Engineer: The target is an XRE family transcriptional regulator from Microbacterium: MSEDQGAAAAIGAAVRAHRRERGLSMRDLAARIGTSQPFVSNIENGRIFPSLRTLTLLAEALDVSSDRLLPAPERVDSLNVDAFPRAPGEAATRRVLAAPGRVLQTRRLELAAGELEPRPHTHPGEEVVRVVRGSATLLRESEPPRPLPASESLWITGTTPHRLRAGEQGALVLIVASGAGEEAHS

The starting minibinder is: MSEEEKEEIREILILYSLVMPRILKKFEDVVKKGGEGSEEKQEKLEKEFRKVAKEFMEIKNLLN

Backbone model:
């Protein structure tokens, strides 16, 4: 089973759940978005991976935020997980981050207590920064320092030079570039 | 896989779950703005979304 089918199934399950919560038949939902009942059925059963335009229409018809229809960590069916090659002693997160064919640039940054990244970074487009353990402060040119406690995520403009300083207990930080995550100018 | 490693993978999944709605918001903004190049931008966002959703599922499958 391809991962496209798994993602389509997760989206379809969310659509079905919200449709039922509103008391709508599949025919009712189809009428609301200007399509056929078989098309809605195919989405709900994971046979079609809906376009972003279709997701927008569904969210409007179901009166929910569009993100409620998207895959989430707790809604995914179990599948066989030994798909990634391993190096001996390599942490699973490094294998995930280094897997071939990733479209998102993801960095794992581990900073010792009080450590400041030695150089500012830039990246085309946007980044989301998330502190997994400890705490950090985001430093950007011409902006006040922005504290980031554990479990906090922040979207930033990647083209503004930025770097992190870890708090007193260090920091583990994950950073994902979105949209224009193509390689930086070199 | 250790429990610490599973927690870090869940954190990666949380990040991916933030990216997908961001792409959708960008798509909505492109549609509202319209103009020259709107369809090309929409197509790029559609492709990006599908790839990110696929990656999310690949990573999620590691937890089972």
């Amino acid at each position: 089973m391809s991962e496209d089918q798994g993602a389509a199934a997760a989206i379809g399950a969310a659509v079905r759940a919200h449709r039922r919560e509103r008391g709508l038949s599949m025919r009712d939902l189809a009428a609301r978005i200007g399509t056929s009942q078989p098309f809605v059925s195919n989405i709900e059963n994971g046979r079609i991976f809906p376009s972003l335009r279709t997701l927008t229409l569904l969210a409007e018809a179901l009166d929910v935020s569009s993100d409620r229809l998207l895959p989430a960590p707790e809604r995914v069916d179990s599948l066989n997980v030994d798909a990634f090659p391993r190096a001996p002693g390599e942490a699973a997160t490094r294998r995930v981050l280094a897997a071939p064919g990733r479209v998102l640039q993801t960095r794992r940054l581990e900073l010792a207590a009080g450590e400041l990244e030695p150089r500012p970074h830039t990246h085309p487009g946007e980044e989301v920064v998330r502190v997994v353990r400890g705490s950090a402060t985001l430093l950007r040119e011409s902006e006040p320092p922005r504290p980031l406690p554990a479990s906090e995520s922040l979207w930033i403009t990647g083209t503004t030079p930025h770097r992190l300083r870890a708090g007193e207990q260090g920091a583990l930080v994950l950073i994902v570039a979105s949209g224009a995550g193509e390689e930086a100018h070199s | 896989m250790s429990e610490e490693e599973k927690e870090e993978i869940r954190e990666i999944l949380i990040l991916y779950s933030l990216v997908m709605p961001r792409i959708l918001k960008k798509f909505e903004d492109v549609v509202k703005k319209g103009g020259e190049g709107s369809e090309e931008k929409q197509e790029k966002l559609e492709k990006e979304f599908r790839k990110v959703a696929k990656e999310f599922m690949e990573i999620k499958n590691l937890l089972n």

Analyst: All structures and binding effects here are computed from modelled interfaces, not measured.

Engineer: The first design makes F27W and E48K. Binder F27 rests on target L52 and R53, and E48 hydrogen-bonds to the target's G179 backbone. What happens?

Analyst: The pair is predicted to be beneficial and becomes the working design. W27 keeps the same partners, while K48 bonds to the target's S178 backbone and forms a salt bridge with E182. The larger ring or the new charge pair could be responsible.

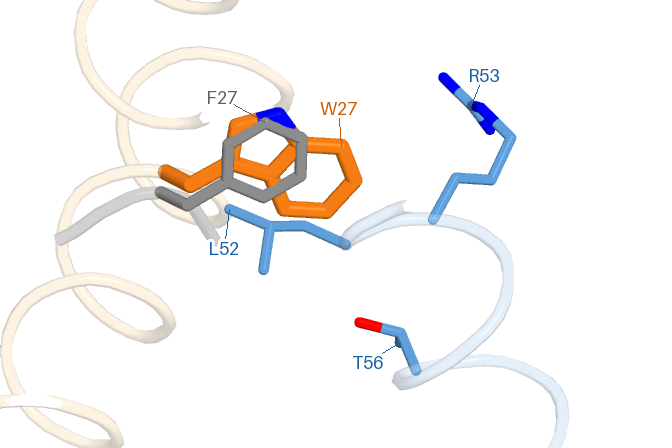
F27W beside target L52, R53 and T56, with the old side chain gray, the new one orange and target residues blue. Here and below, any dashes link polar atoms that lie close in one sampled model; the discussion ignores those that don't recur across predictions.

Engineer: Next come E8I and I14V. Binder E8 hydrogen-bonds to target T93, pairs with R108 and touches L172; I14 lies against target P73 and R130.

Analyst: They are predicted to be neutral, so neither is kept. I8 trades its polar partners for target F84, perhaps an even exchange, and V14 retains both neighbours.

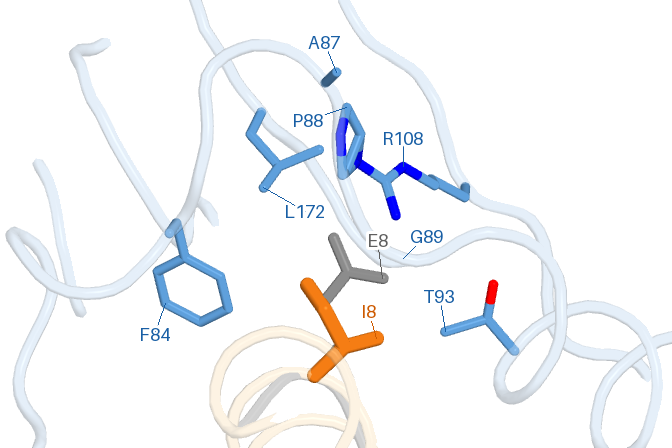
E8I near target F84, T93 and R108.

Engineer: What about E4D with P21E? Binder E4 touches target A87, and P21 sits against target D67 and L70.

Analyst: Predicted affinity is about the same, and the working design stands. D4 only grazes the target. E21 loses L70 and puts like charges together at D67, possibly offset by a new bond from binder S17 to the target's P71 backbone.

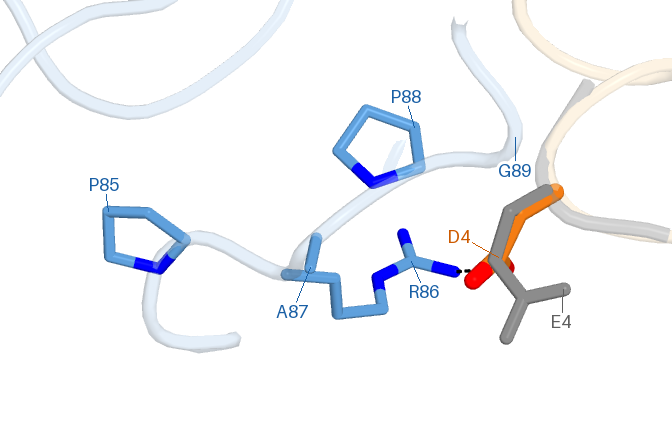
E4D beside target R86 and A87.

Engineer: And R10K with Q42K? Binder R10 just brushes target P73 and L79, while Q42 has no lasting partner.

Analyst: There is no predicted gain or loss, and both are dropped. K10 skims target E74 and K42 stays free, so these positions probably contribute little.

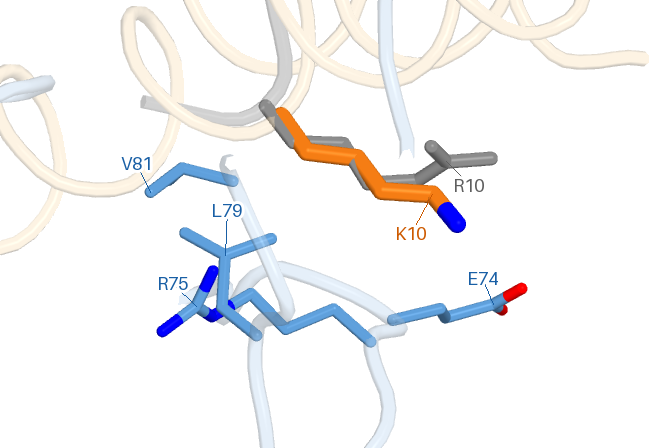
R10K near target E74 and L79.

Engineer: I12V shortens a binder side chain that touches target V96.

Analyst: It is predicted to be harmless, but isn't adopted. V12 meets target L97 instead, apparently swapping one hydrophobic contact for another.

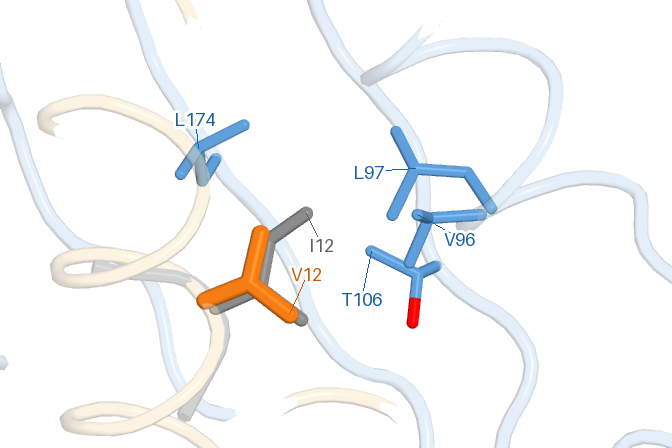
I12V among target V96, L97, T106 and L174.

Engineer: Now I14Y and L18V. Binder I14 contacts target P73 and R130, and L18 is only loosely near target V128, S153 and W155.

Analyst: Predicted binding hardly moves, so the working design stays. Y14 keeps just R130, and V18 settles against W155. Position 14 seems to tolerate both smaller and larger side chains.

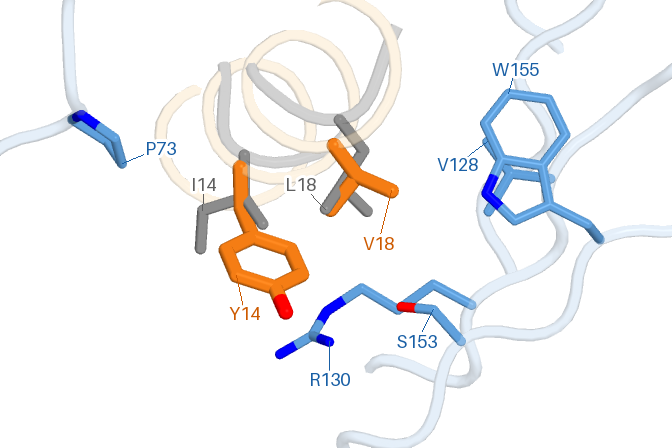
I14Y and L18V near target P73, R130 and W155.

Engineer: How does L24I fare? Binder L24 lies against target L52 and S66.

Analyst: It is predicted to bind better and becomes the working design. I24 keeps S66 and exchanges L52 for target L70, while binder V19 and M57 pick up target S178 and P71. Branching nearer the backbone may fit this spot more snugly. Binder K60 also bonds to the target's A72 backbone, but it does so in several neutral designs too.

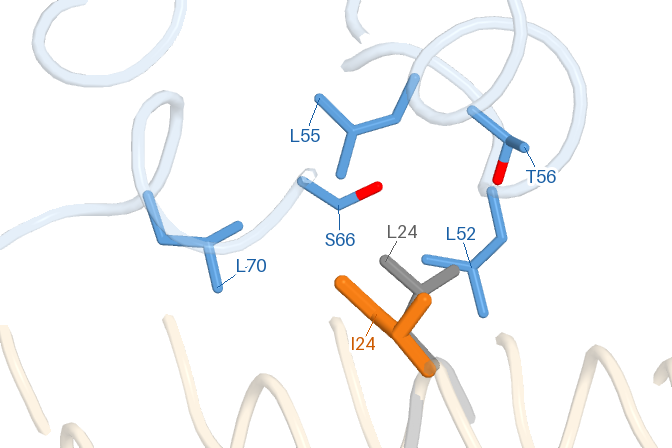
L24I among target L52, S66 and L70.

Engineer: Then R22Y with E46K. Binder R22 forms a salt bridge with target E126 and leans on W155. E46 touches target S51 and L52, hydrogen-bonding to the L52 backbone.

Analyst: The predicted loss is large, and the pair is discarded. Y22 keeps W155 but cannot form the bridge, and binder K26 loses its own bridge to E126. K46 still touches L52, without the hydrogen bond, which lysine's side chain cannot accept. Either loss of polar anchoring could account for the drop.

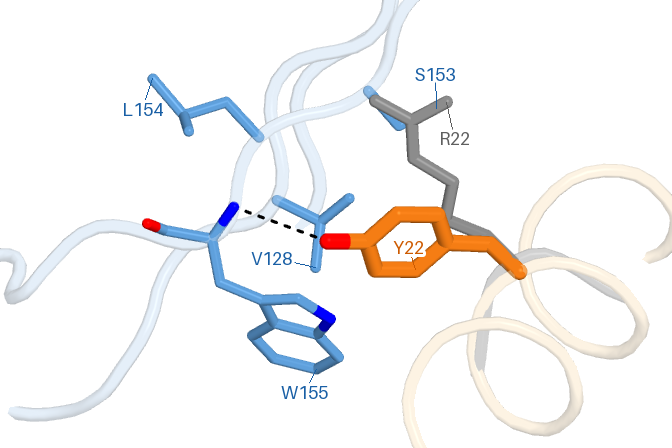
R22Y near target W155, with the old binder laid onto the new pose.

Engineer: What does L15Y do? Binder L15 nestles among target V128, R130, L174 and V176.

Analyst: It is predicted to be deleterious, so leucine stays. Y15 keeps L174 and V176 and reaches target T106 and the R107 backbone, but the binder shifts, and its E8 and E11 lose their salt bridges to target R108 and R130. The ring is probably too bulky for this site on the target's strands.

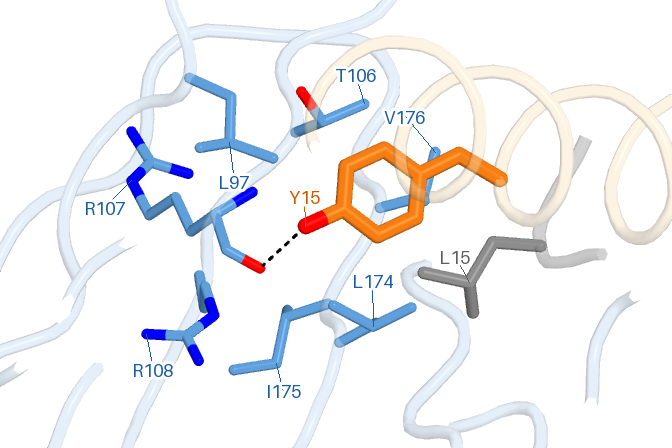
L15Y among target T106, R107, L174 and V176.

Engineer: V19F also introduces a ring. Binder V19 touches target L104, W155 and S178.

Analyst: This is predicted to be neutral and isn't carried forward. F19 adds target V128, V176 and A177 to those partners. There seems to be room, but more contact doesn't ensure higher predicted affinity.

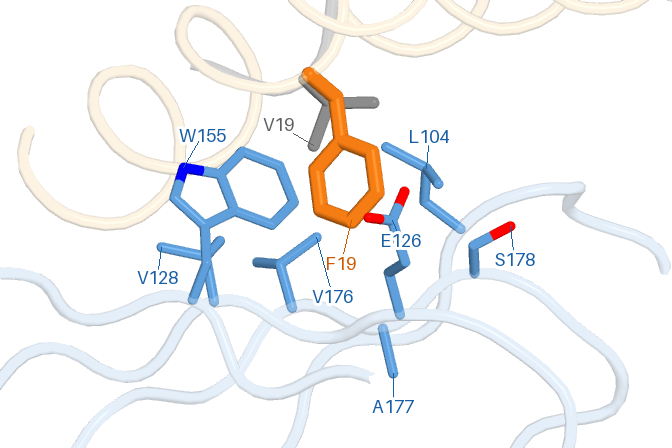
V19F among target L104, V128, W155 and V176.

Engineer: Next are F49Y and K54L. Binder F49 sits among the target's own F49, L52, L55 and L70, and binder K54 lies against target E3.

Analyst: Predicted affinity is much lower, and both are dropped. Y49 has the same neighbours and L54 moves to target D4, so the contacts alone don't explain it. Burying a hydroxyl among hydrophobic residues could be costly, as could removing a positive charge beside acidic ones.

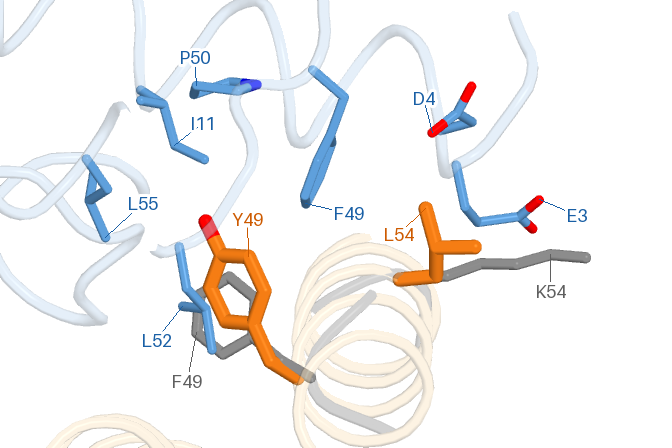
F49Y and K54L near target E3, D4, F49, L52 and L55.

Engineer: And K48Q with K54R? Binder K48 now hydrogen-bonds to the target backbone at S178 and G179, and K54 touches target E3.

Analyst: The predicted effect is neutral, leaving the working design unchanged. Q48 keeps the S178 bond, and R54 forms salt bridges with target E3 and D4. Either the charge at 48 is dispensable or those bridges compensate.

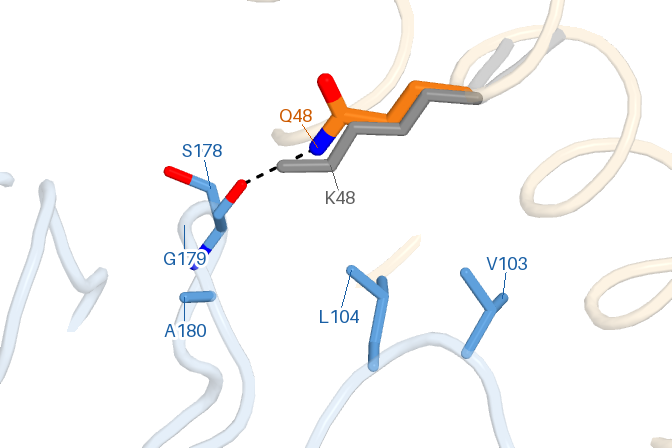
K48Q beside target S178 and G179.

Engineer: W27F restores the original residue where binder W27 rests on target L52 and R53.

Analyst: It is predicted to bind worse, so tryptophan remains. F27 has the same partners, but its smaller ring presumably covers them less fully. This single mutation suggests that W27 contributed to the first design's predicted gain.

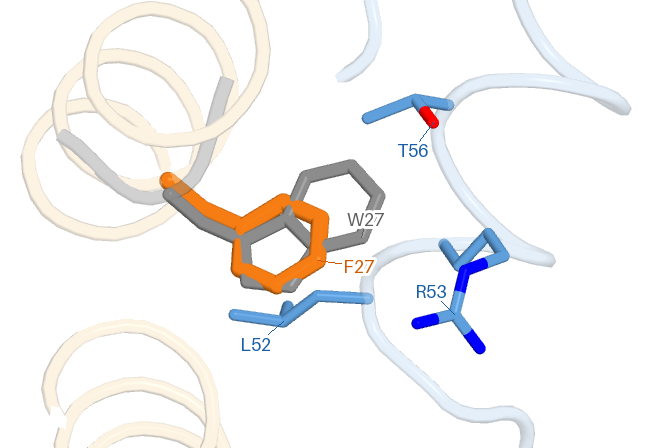
W27F beside target L52, R53 and T56.

Engineer: What if E11H accompanies W27F? Binder E11 forms a salt bridge with target R130 and touches V132, and W27 covers target L52 and R53.

Analyst: The combination is predicted to be harmful and is set aside. H11 keeps V132 and hydrogen-bonds to R130, while F27 keeps the same partners. Since W27F alone gives a predicted loss, histidine need not be at fault.

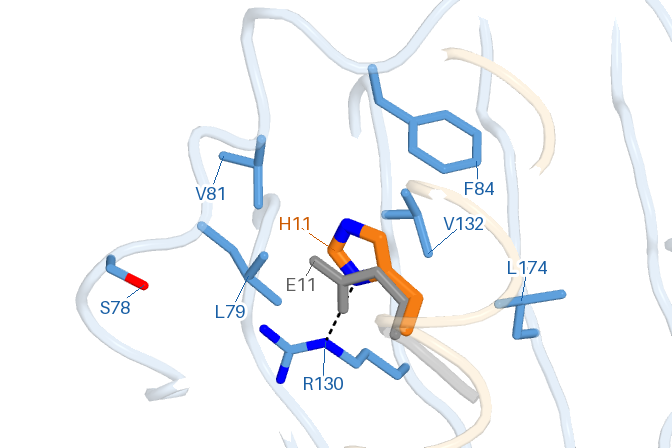
E11H near target R130 and V132.

Engineer: Now E8Y with E11H. Binder E8 pairs with target R108, and E11 pairs with target R130 while touching V132.

Analyst: This brings a predicted gain and becomes the working design. Y8 lies against target F84, P85, T93, L97 and L174. H11 hydrogen-bonds to R130 and touches target L79, F84, V132 and L174. Nearby, binder E5 and E7 gain hydrogen bonds to target T93 and the N80 backbone. The rings may cover this largely hydrophobic patch well enough to outweigh the lost salt bridges, though neither mutation is tested alone.

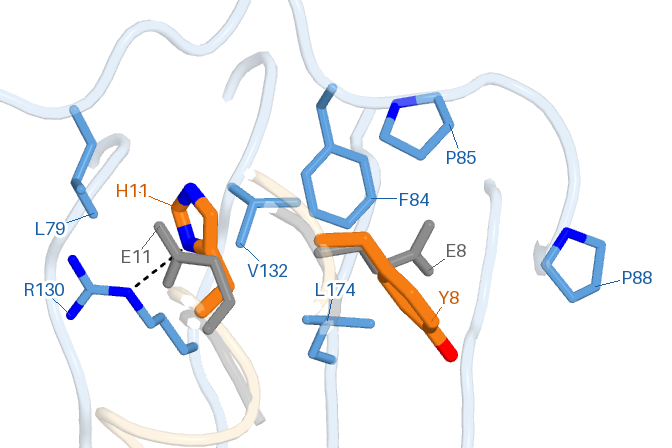
E8Y and E11H among target L79, F84, P85, R130 and L174.

Engineer: How about K41R and K44Q? Neither binder lysine has a persistent target contact.

Analyst: Predicted affinity is essentially unchanged, and neither is retained. R41 stays free and Q44 only grazes target E182, as expected of positions outside the main interface.

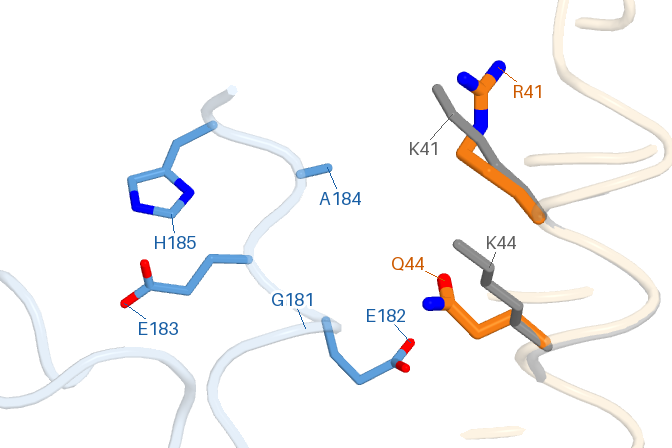
K41R and K44Q with target E182 and E183.

Engineer: Then F49V and E55R. Binder F49 contacts target F49, L52, L55 and L70. Binder E55 touches target R102 and V103 and hydrogen-bonds to the V103 backbone.

Analyst: They are predicted to be strongly deleterious and are not kept. V49 reaches only L52, while R55 leaves R102 and bonds to the target's P100 backbone. The binder shifts, losing contacts with target P85 and T93. An underfilled hydrophobic site or repulsion from R102 could each be the cause.

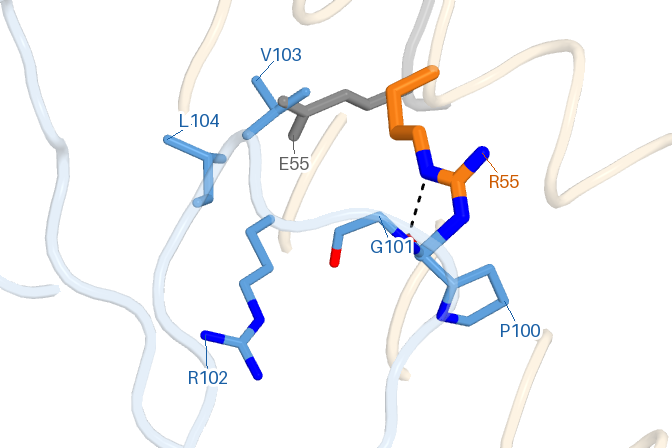
E55R beside target P100, R102 and V103.

Engineer: Which design is best overall?

Analyst: The one carrying E8Y, E11H, L24I, F27W and E48K, which is predicted to bind far better than the start, with a confidently modelled interface: MSEEEKEYIRHILILYSLVMPRIIKKWEDVVKKGGEGSEEKQEKLEKKFRKVAKEFMEIKNLLN

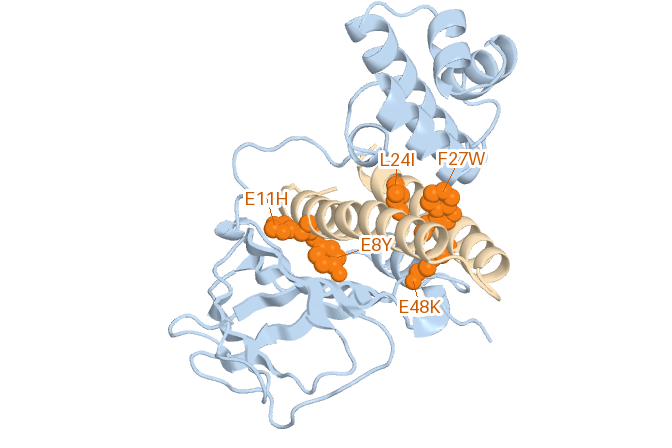
The final complex, with the target pale blue, the binder pale orange and side chains that differ from the start as orange spheres.

Engineer: So what does this target want from a binder?

Analyst: The predictions favor hydrophobic side chains of the right shape. On the binder's first helix, that means tyrosine at 8 together with histidine at 11 near target F84 and L174, leucine at 15 against V128 and V176, isoleucine at 24 by L70, and tryptophan at 27 over L52 and R53. On its second helix, they favor keeping phenylalanine at 49 among the target's F49, L52, L55 and L70.

They also favor retaining the polar anchors: binder R22 and K26 toward target E126, E46 and E55 at the target's L52 and V103 backbones, and a positive charge at 54 near target E3 and D4. The evidence for these and for binder F49 comes from paired mutations, so individual contributions are uncertain.

Binder positions 10, 12, 14, 19, 41, 42 and 44 appear tolerant of the substitutions tried. The changes to avoid are tyrosine at 15, a smaller ring at 27, and combinations that replace binder F49 or strip away those polar anchors.